# A minibinder for a Collinsella antitoxin, change by change

The target was an antitoxin from Collinsella.

Target sequence: MREFDADGLLVCRYQASIFERSLIKTECGSAVFIRRFMNSDVAAHLDMSTFANEATAPDEAFDLIDKQYGPSTYGSERYSADELYWMGYLYRYWAYVYGTRSSNIYKKIGARDLRTLYPAYHTLDPAQAIERIAEARGFSLAPLTLDEQVELLRRIRAKHARRRIA

Starting binder: NLAGLSKEELFLLVMKIIHPLFKAYLEARKAASGGAITDEEVDEEEEDFEAIRDEEFLELKAQ

Predicted structure:
């Protein structure tokens, strides 16, 4: 578990502002944007960096996502700015403090399910919110060791290779 | 050969044509359901379709 410091706060606010700004910068539903973001190269870079992305303008993130996936107008449901800010903040806090990849966090709780928690959870400290989510959904918050992360990546690559061949 | 479109550009163009047809199908199902299918369920089906499109697009780019 990593100490939440000034760098953690900056990256959480950065991701929260990207989520909030998706209402202006994208034409797809908010769930589509969040799924793309949490599985994107942008989020993966933030998972591995402490502060490097503070030098990147938030609008560049939208261009990189569109380059990765192509633009989308799918889905019509748009979340509120407050919901999006909170969701972006919470997802990044989780990745930062617990050392977990954004794509794995998204698999544990996706955008639609997380949004339903906003009314009751948005006033909690982020750590309390995440602990309650893990308890309610029955998963561990313990971060993987480096050796465990390497072994997991090898298993994932092997599964994807077999699926393409089979 | 369509004006020099790359395979990626052609894929996105085809999907741009398919999307409104799929959306019209989902809306017709909702209208026929007598309220059993909600707007949220239509959005979820559309989002699932988009997730499949994204996976196919990433596979195409990796070739």
């Amino acid at each position: 578990m990593r100490e939440f410091d000034a760098d953690g706060l900056l990256v959480c606010r950065y991701q929260a502002s990207i989520f909030e700004r998706s209402l202006i910068k994208t034409e797809c539903g908010s769930a589509v944007f969040i799924r793309r973001f949490m599985n994107s190269d942008v989020a993966a870079h933030l998972d591995m960096s402490t502060f490097a992305n503070e030098a990147t303008a938030p609008d560049e993130a939208f261009d990189l996502i569109d380059k990765q996936y192509g633009p989308s107008t799918y889905g019509s449901e748009r979340y509120s700015a407050d919901e999006l800010y909170w969701m972006g903040y919470l997802y990044r806090y989780w990745a930062y403090v617990y050392g977990t990849r954004s794509s794995n966090i998204y698999k544990k709780i996706g955008a639609r399910d997380l949004r339903t928690l906003y009314p009751a959870y948005h006033t909690l400290d982020p750590a309390q919110a995440i602990e309650r989510i893990a308890e309610a959904r029955g998963f561990s918050l313990a971060p993987l060791t480096l050796d465990e992360q390497v072994e997991l990546l090898r298993r994932i690559r092997a599964k994807h290779a077999r699926r393409r061949i089979a | 050969n369509l004006a020099g479109l790359s395979k990626e550009e052609l894929f996105l163009l085809v999907m741009k044509i398919i999307h409104p047809l799929f959306k019209a199908y989902l809306e017709a199902r909702k209208a026929a359901s007598g309220g059993a299918i909600t707007d949220e369920e239509v959005d979820e089906e559309e989002e699932d379709f988009e997730a499949i499109r994204d996976e196919e697009f990433l596979e195409l780019k990796a070739q």

Every structure and outcome here came from a prediction model's assessment of the interface, and none was measured.

## Along the binder's helices

We began with E41->Q, which ranked level with the starting binder, our reference until something outranked it. Neither side chain at this spot on the binder's second helix kept contact with the target.

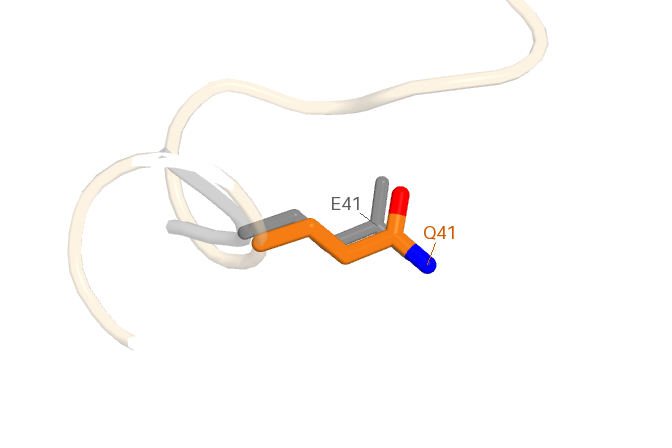
E41->Q, with no target residue near enough to draw; close-ups show the old side chain in gray, the new in orange and target residues in blue. Only one of the repeated predictions is pictured each time, with dashes for its possible hydrogen bonds; the text counts only contacts that most of the models share.

L58->Y also left the ranking about where it was. Late in the second helix, leucine had rested against target Q68 and Y69. Tyrosine did the same and hydrogen-bonded to target D41, but binder K61 lost its bond to the target's Q68 backbone, perhaps an even trade.

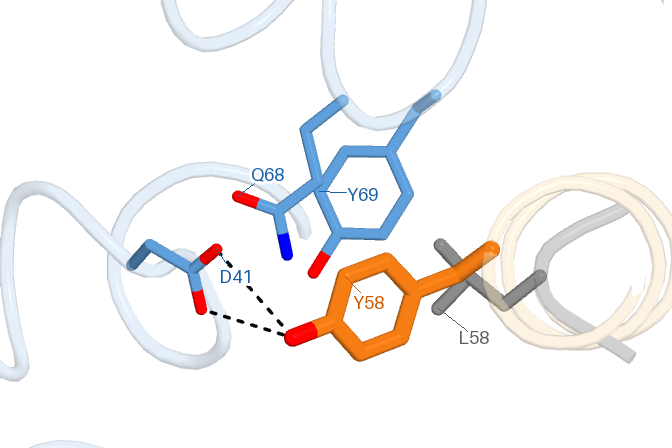
L58->Y with target D41, Q68 and Y69.

Next door, E59->D made no appreciable predicted difference. Neither the longer acid nor the shorter one engaged the target consistently.

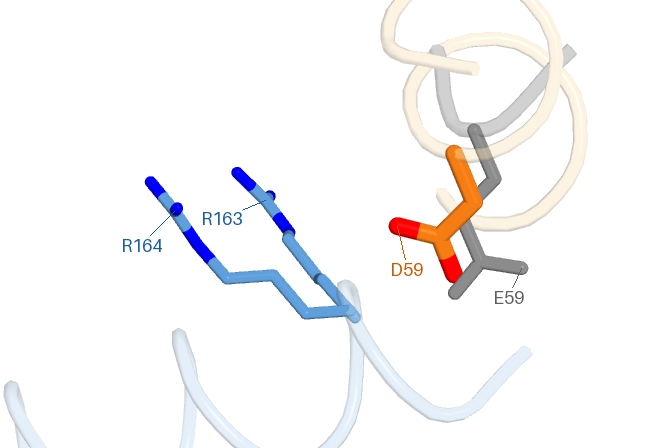
E59->D with target R163 and R164.

Combining L12->T, H19->F and L58->H brought a large predicted loss. On the binder's first helix, L12 had touched target G70, and H19 had lain against target T73 and Y74. The model could not place the altered binder reliably, so no single change could be blamed.

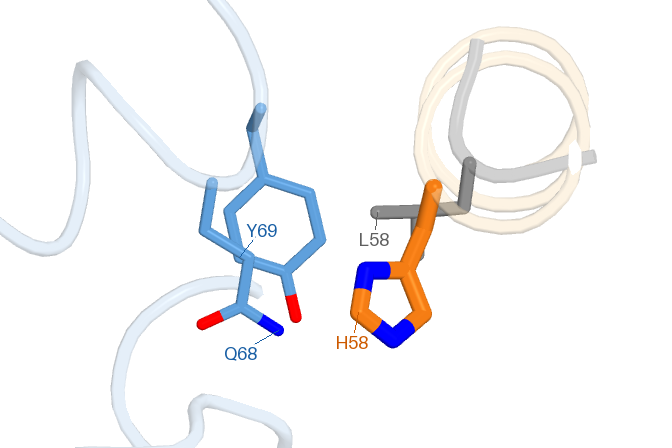
L58->H with target Q68 and Y69.

## Around the target's arginines

With E41->Q, E47->D and L58->Q together, the modelled interface improved, and this design became the reference. Midway along the second helix, E47 had touched target V32 and formed a salt bridge with target R112. Aspartate, one carbon shorter, kept both and also paired with target R35. Binder D43 gained a salt bridge to target R112, though it lost a hydrogen bond to target S76.

Binder Q58 kept leucine's neighbours, while Q41, neutral when tried alone, still had no lasting contact. Better pairing of acids with arginines was a plausible explanation, but the change at 47 was never isolated.

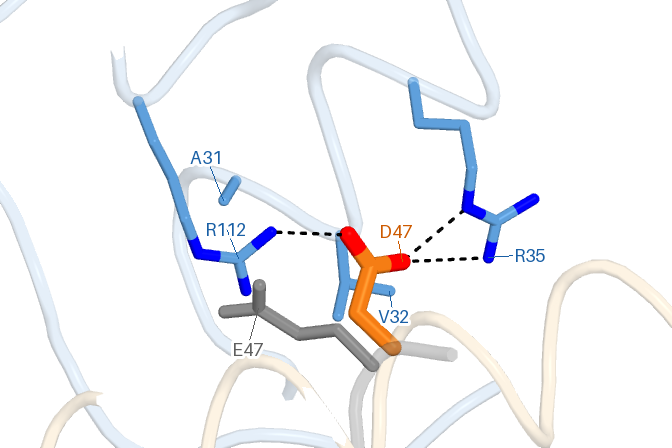
E47->D with target A31, V32, R35 and R112.

Adding D48->S ranked higher, so serine joined the reference. Neither residue at this second-helix position held on to the target. Binder R53 picked up a hydrogen bond to the backbone of target G70, but the contacts did not show how serine helped.

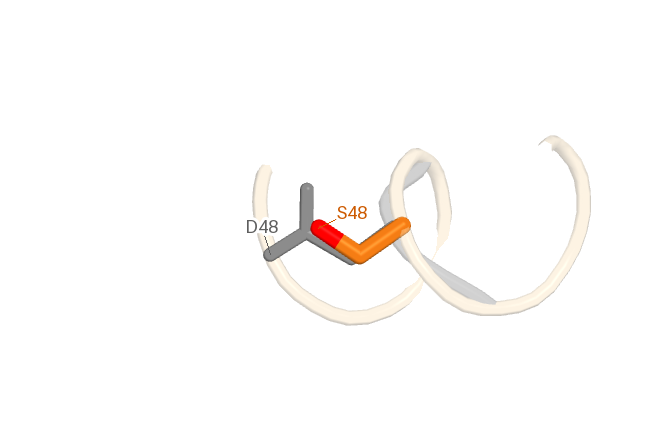
D48->S, with no target residue within drawing range.

## The rim of the interface

Over on the first helix, L12->W produced no clear predicted gain or loss. Leucine had touched only target G70, whereas tryptophan spread across Y69, G70 and P71. Meanwhile binder H19 let go of target T73, and binder R53 lost its bond to G70, which may have offset the broader coverage.

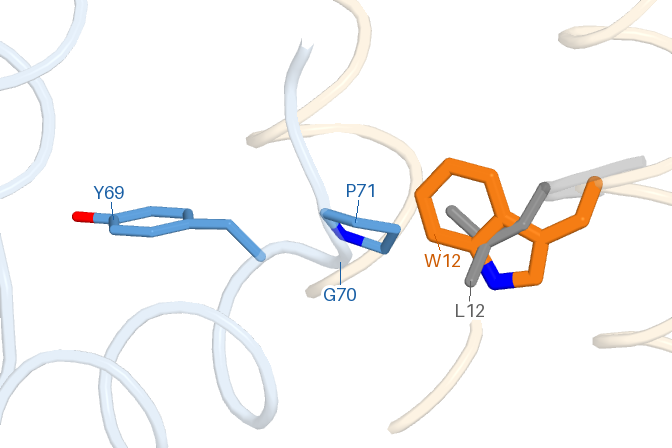
L12->W with target Y69, G70 and P71.

The E44->F design ranked alongside the reference. On the second helix, glutamate had leaned against target R112 without a salt bridge, and phenylalanine took over that packing. A negative charge seemed dispensable here.

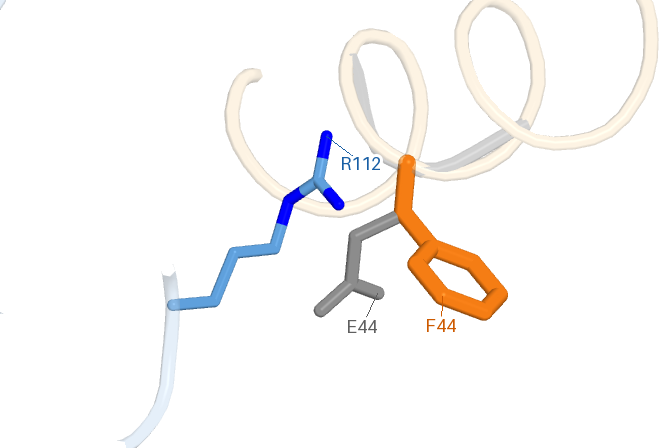
E44->F with target R112.

For Q58->E, the ranking hardly moved. Amide and acid alike hydrogen-bonded to target Q68 and lay against Q68 and Y69, as their similar shapes would suggest. The reference kept glutamine.

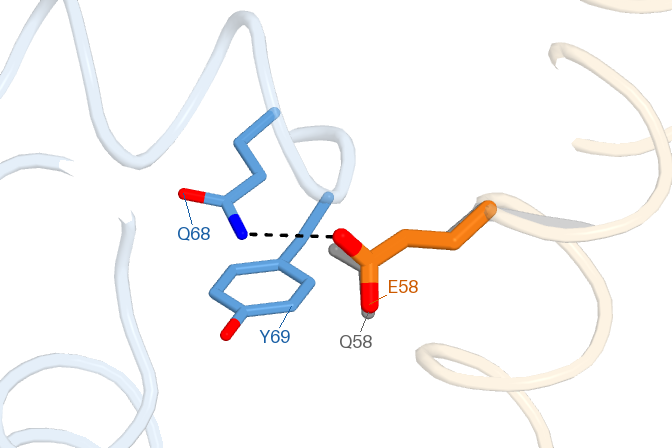
Q58->E with target Q68 and Y69.

With E40->Y, the modelled interface deteriorated. Early in the second helix, glutamate had only grazed target E77 and R112. Tyrosine settled against R112 and hydrogen-bonded to target D113, but binder H19 lost target T73, and binder D43 lost its bond to the target's S76 backbone. The new contacts may have come at the expense of more useful ones.

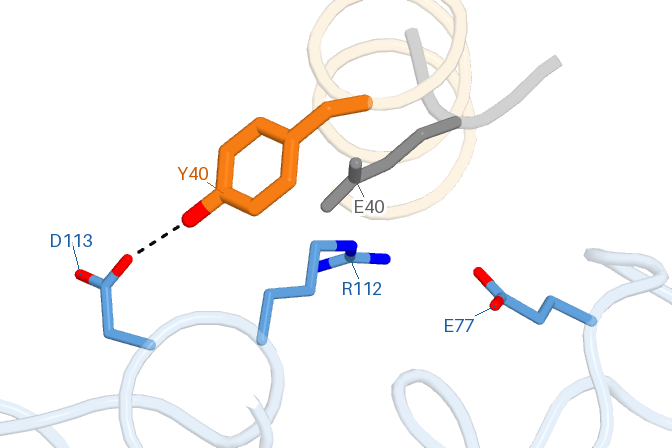
E40->Y with target E77, R112 and D113.

## The target-facing side of the second helix

A design carrying D43->K, E44->N and E50->H ranked far lower. In the reference, binder D43 had paired with target R112, binder E44 had rested against it, and binder E50 had bridged to target R35 and R36. No dependable arrangement emerged afterwards. Removing acids and putting a lysine beside arginine probably spoiled the charge match, although each change's share was unknown.

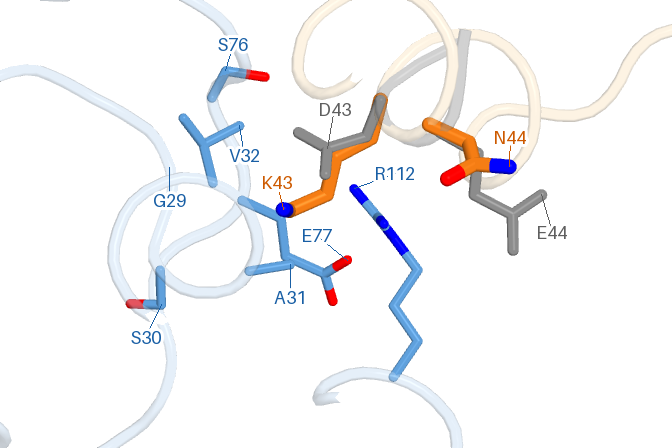
D43->K and E44->N, overlaid on the earlier design's pose, with target residues including V32, S76, E77 and R112.

D43->N, E46->W and D47->L together gave a large predicted loss. Binder D43 and D47 had supplied salt bridges, which neither asparagine nor leucine could make. Binder E46 had lain along target Y74 and G75, hydrogen-bonding to the latter's backbone. The binder's placement became uncertain, and lost charge, added bulk or both could have been responsible.

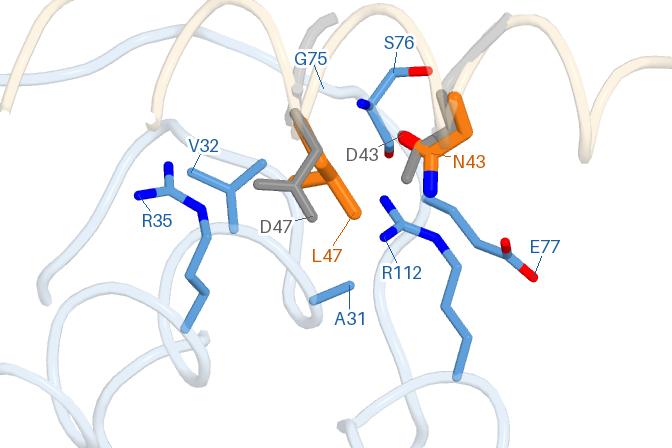
D43->N and D47->L, superimposed on the earlier design's pose, with target residues including R35, S76, E77 and R112.

Q58->Y ranked far worse than the reference. Tyrosine exchanged glutamine's hydrogen bond to target Q68 for one to target D41, while staying against Q68 and Y69. Elsewhere, binder H19 parted from target T73, and binder D43 lost its bond to the target's S76 backbone.

You may recall that tyrosine here had been harmless in the starting binder, with the same local contacts. Its cost apparently depended on what it replaced and on the rest of the design.

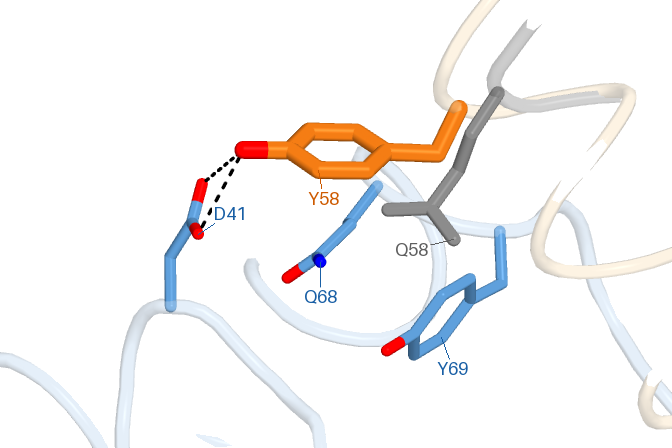
Q58->Y with target D41, Q68 and Y69.

The modelled interface deteriorated sharply with D47->W. Aspartate had sat against target V32, pairing with both R35 and R112, and with tryptophan the model found no convincing way to seat the binder. This single change suggested that the site suited a small acid, though it could not separate charge from size.

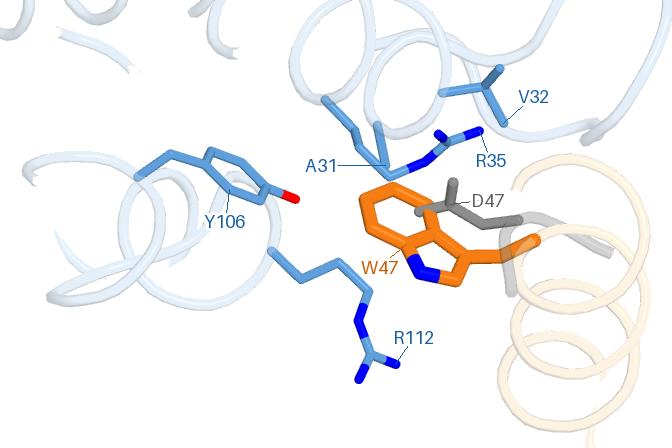
D47->W with target A31, V32, R35, Y106 and R112.

E44->W led to a predicted loss. Tryptophan lay against target R112, as glutamate had, but binder D47 lost its packing against target R35. Since phenylalanine had been tolerated, the larger ring system may have disturbed its neighbours.

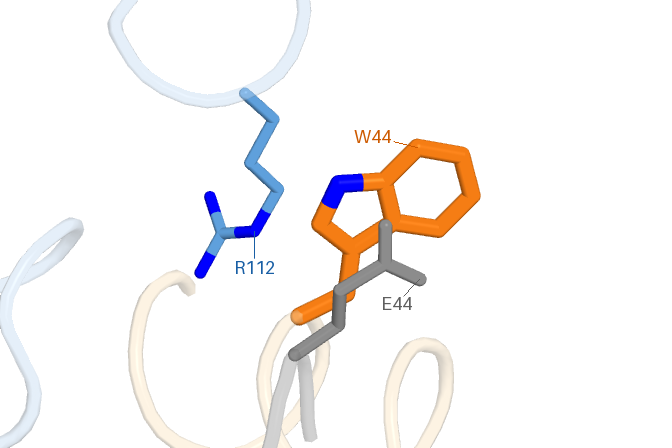
E44->W with target R112.

At the same position, E44->D ranked lower. Aspartate kept the packing and added a salt bridge to target R112, which binder E40 now paired with too. However, binder D43 lost its backbone hydrogen bond with that arginine while gaining contacts with target G75 and S76, and binder H19 lost target T73. Perhaps the shorter acid drew the interface into a less favourable arrangement.

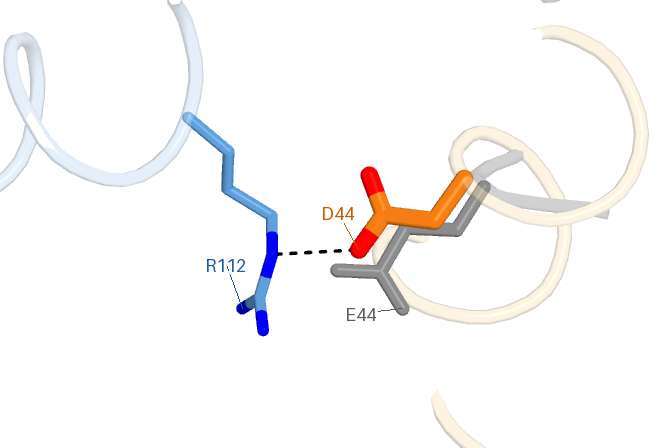
E44->D with target R112.

R53->K delivered a predicted gain and was carried forward. Arginine had hydrogen-bonded to the backbone of target Y69, G70 and P71. Lysine gave up those bonds, remaining against target Y74 and near the positively charged target R36. Binder Q58 shifted its hydrogen bond to the backbone of target Q68, and binder D47 lost packing against target R35 while keeping the salt bridge. The smaller side chain may have fitted more easily, but the contacts did not explain the gain.

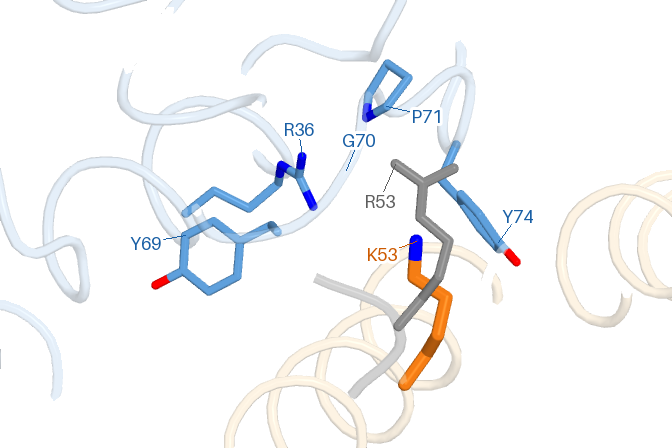
R53->K with target R36, Y69, G70, P71 and Y74.

## The whole interface

That design was the best overall, carrying E41->Q, E47->D, D48->S, R53->K and L58->Q. It ranked far better than the start, and its interface was predicted with confidence.

Final binder: NLAGLSKEELFLLVMKIIHPLFKAYLEARKAASGGAITDEQVDEEEDSFEAIKDEEFQELKAQ

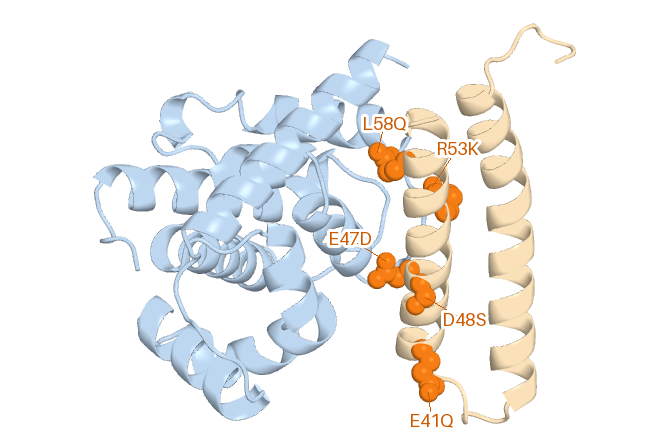
The final complex, with the target in pale blue, the binder in pale orange and side chains that differ from the start as orange spheres.

So what did this target want? The predictions favoured a helix presenting acids to the target's arginines: binder D43 to R112, D47 to R35 and R112, and E50 and D54 to R35 and R36. The most direct evidence was for a small acid at 47.

Beside those acids, binder H19, E46, F49 and K53 gathered around target Y74, with lysine preferred to arginine at 53. Binder F57 and Q58 covered target Q68 and Y69, and binder K61 reached the nearby backbone. Binder F49, D54, F57 and K61 were never varied, so their preferences remained untested. Binder position 58 accepted glutamine or glutamate, 44 glutamate or phenylalanine, and 12 leucine or tryptophan, while serine outranked aspartate at 48 without a steady contact.

The predictions disfavoured stripping the acidic face, tryptophan at 44 or 47, aspartate at 44, tyrosine at 40 and, in the improved binder, tyrosine at 58. Designs that gained local contacts while separating binder H19 from target T73 never ranked higher, so the predictions favoured keeping both helices seated over adding a bond at the rim.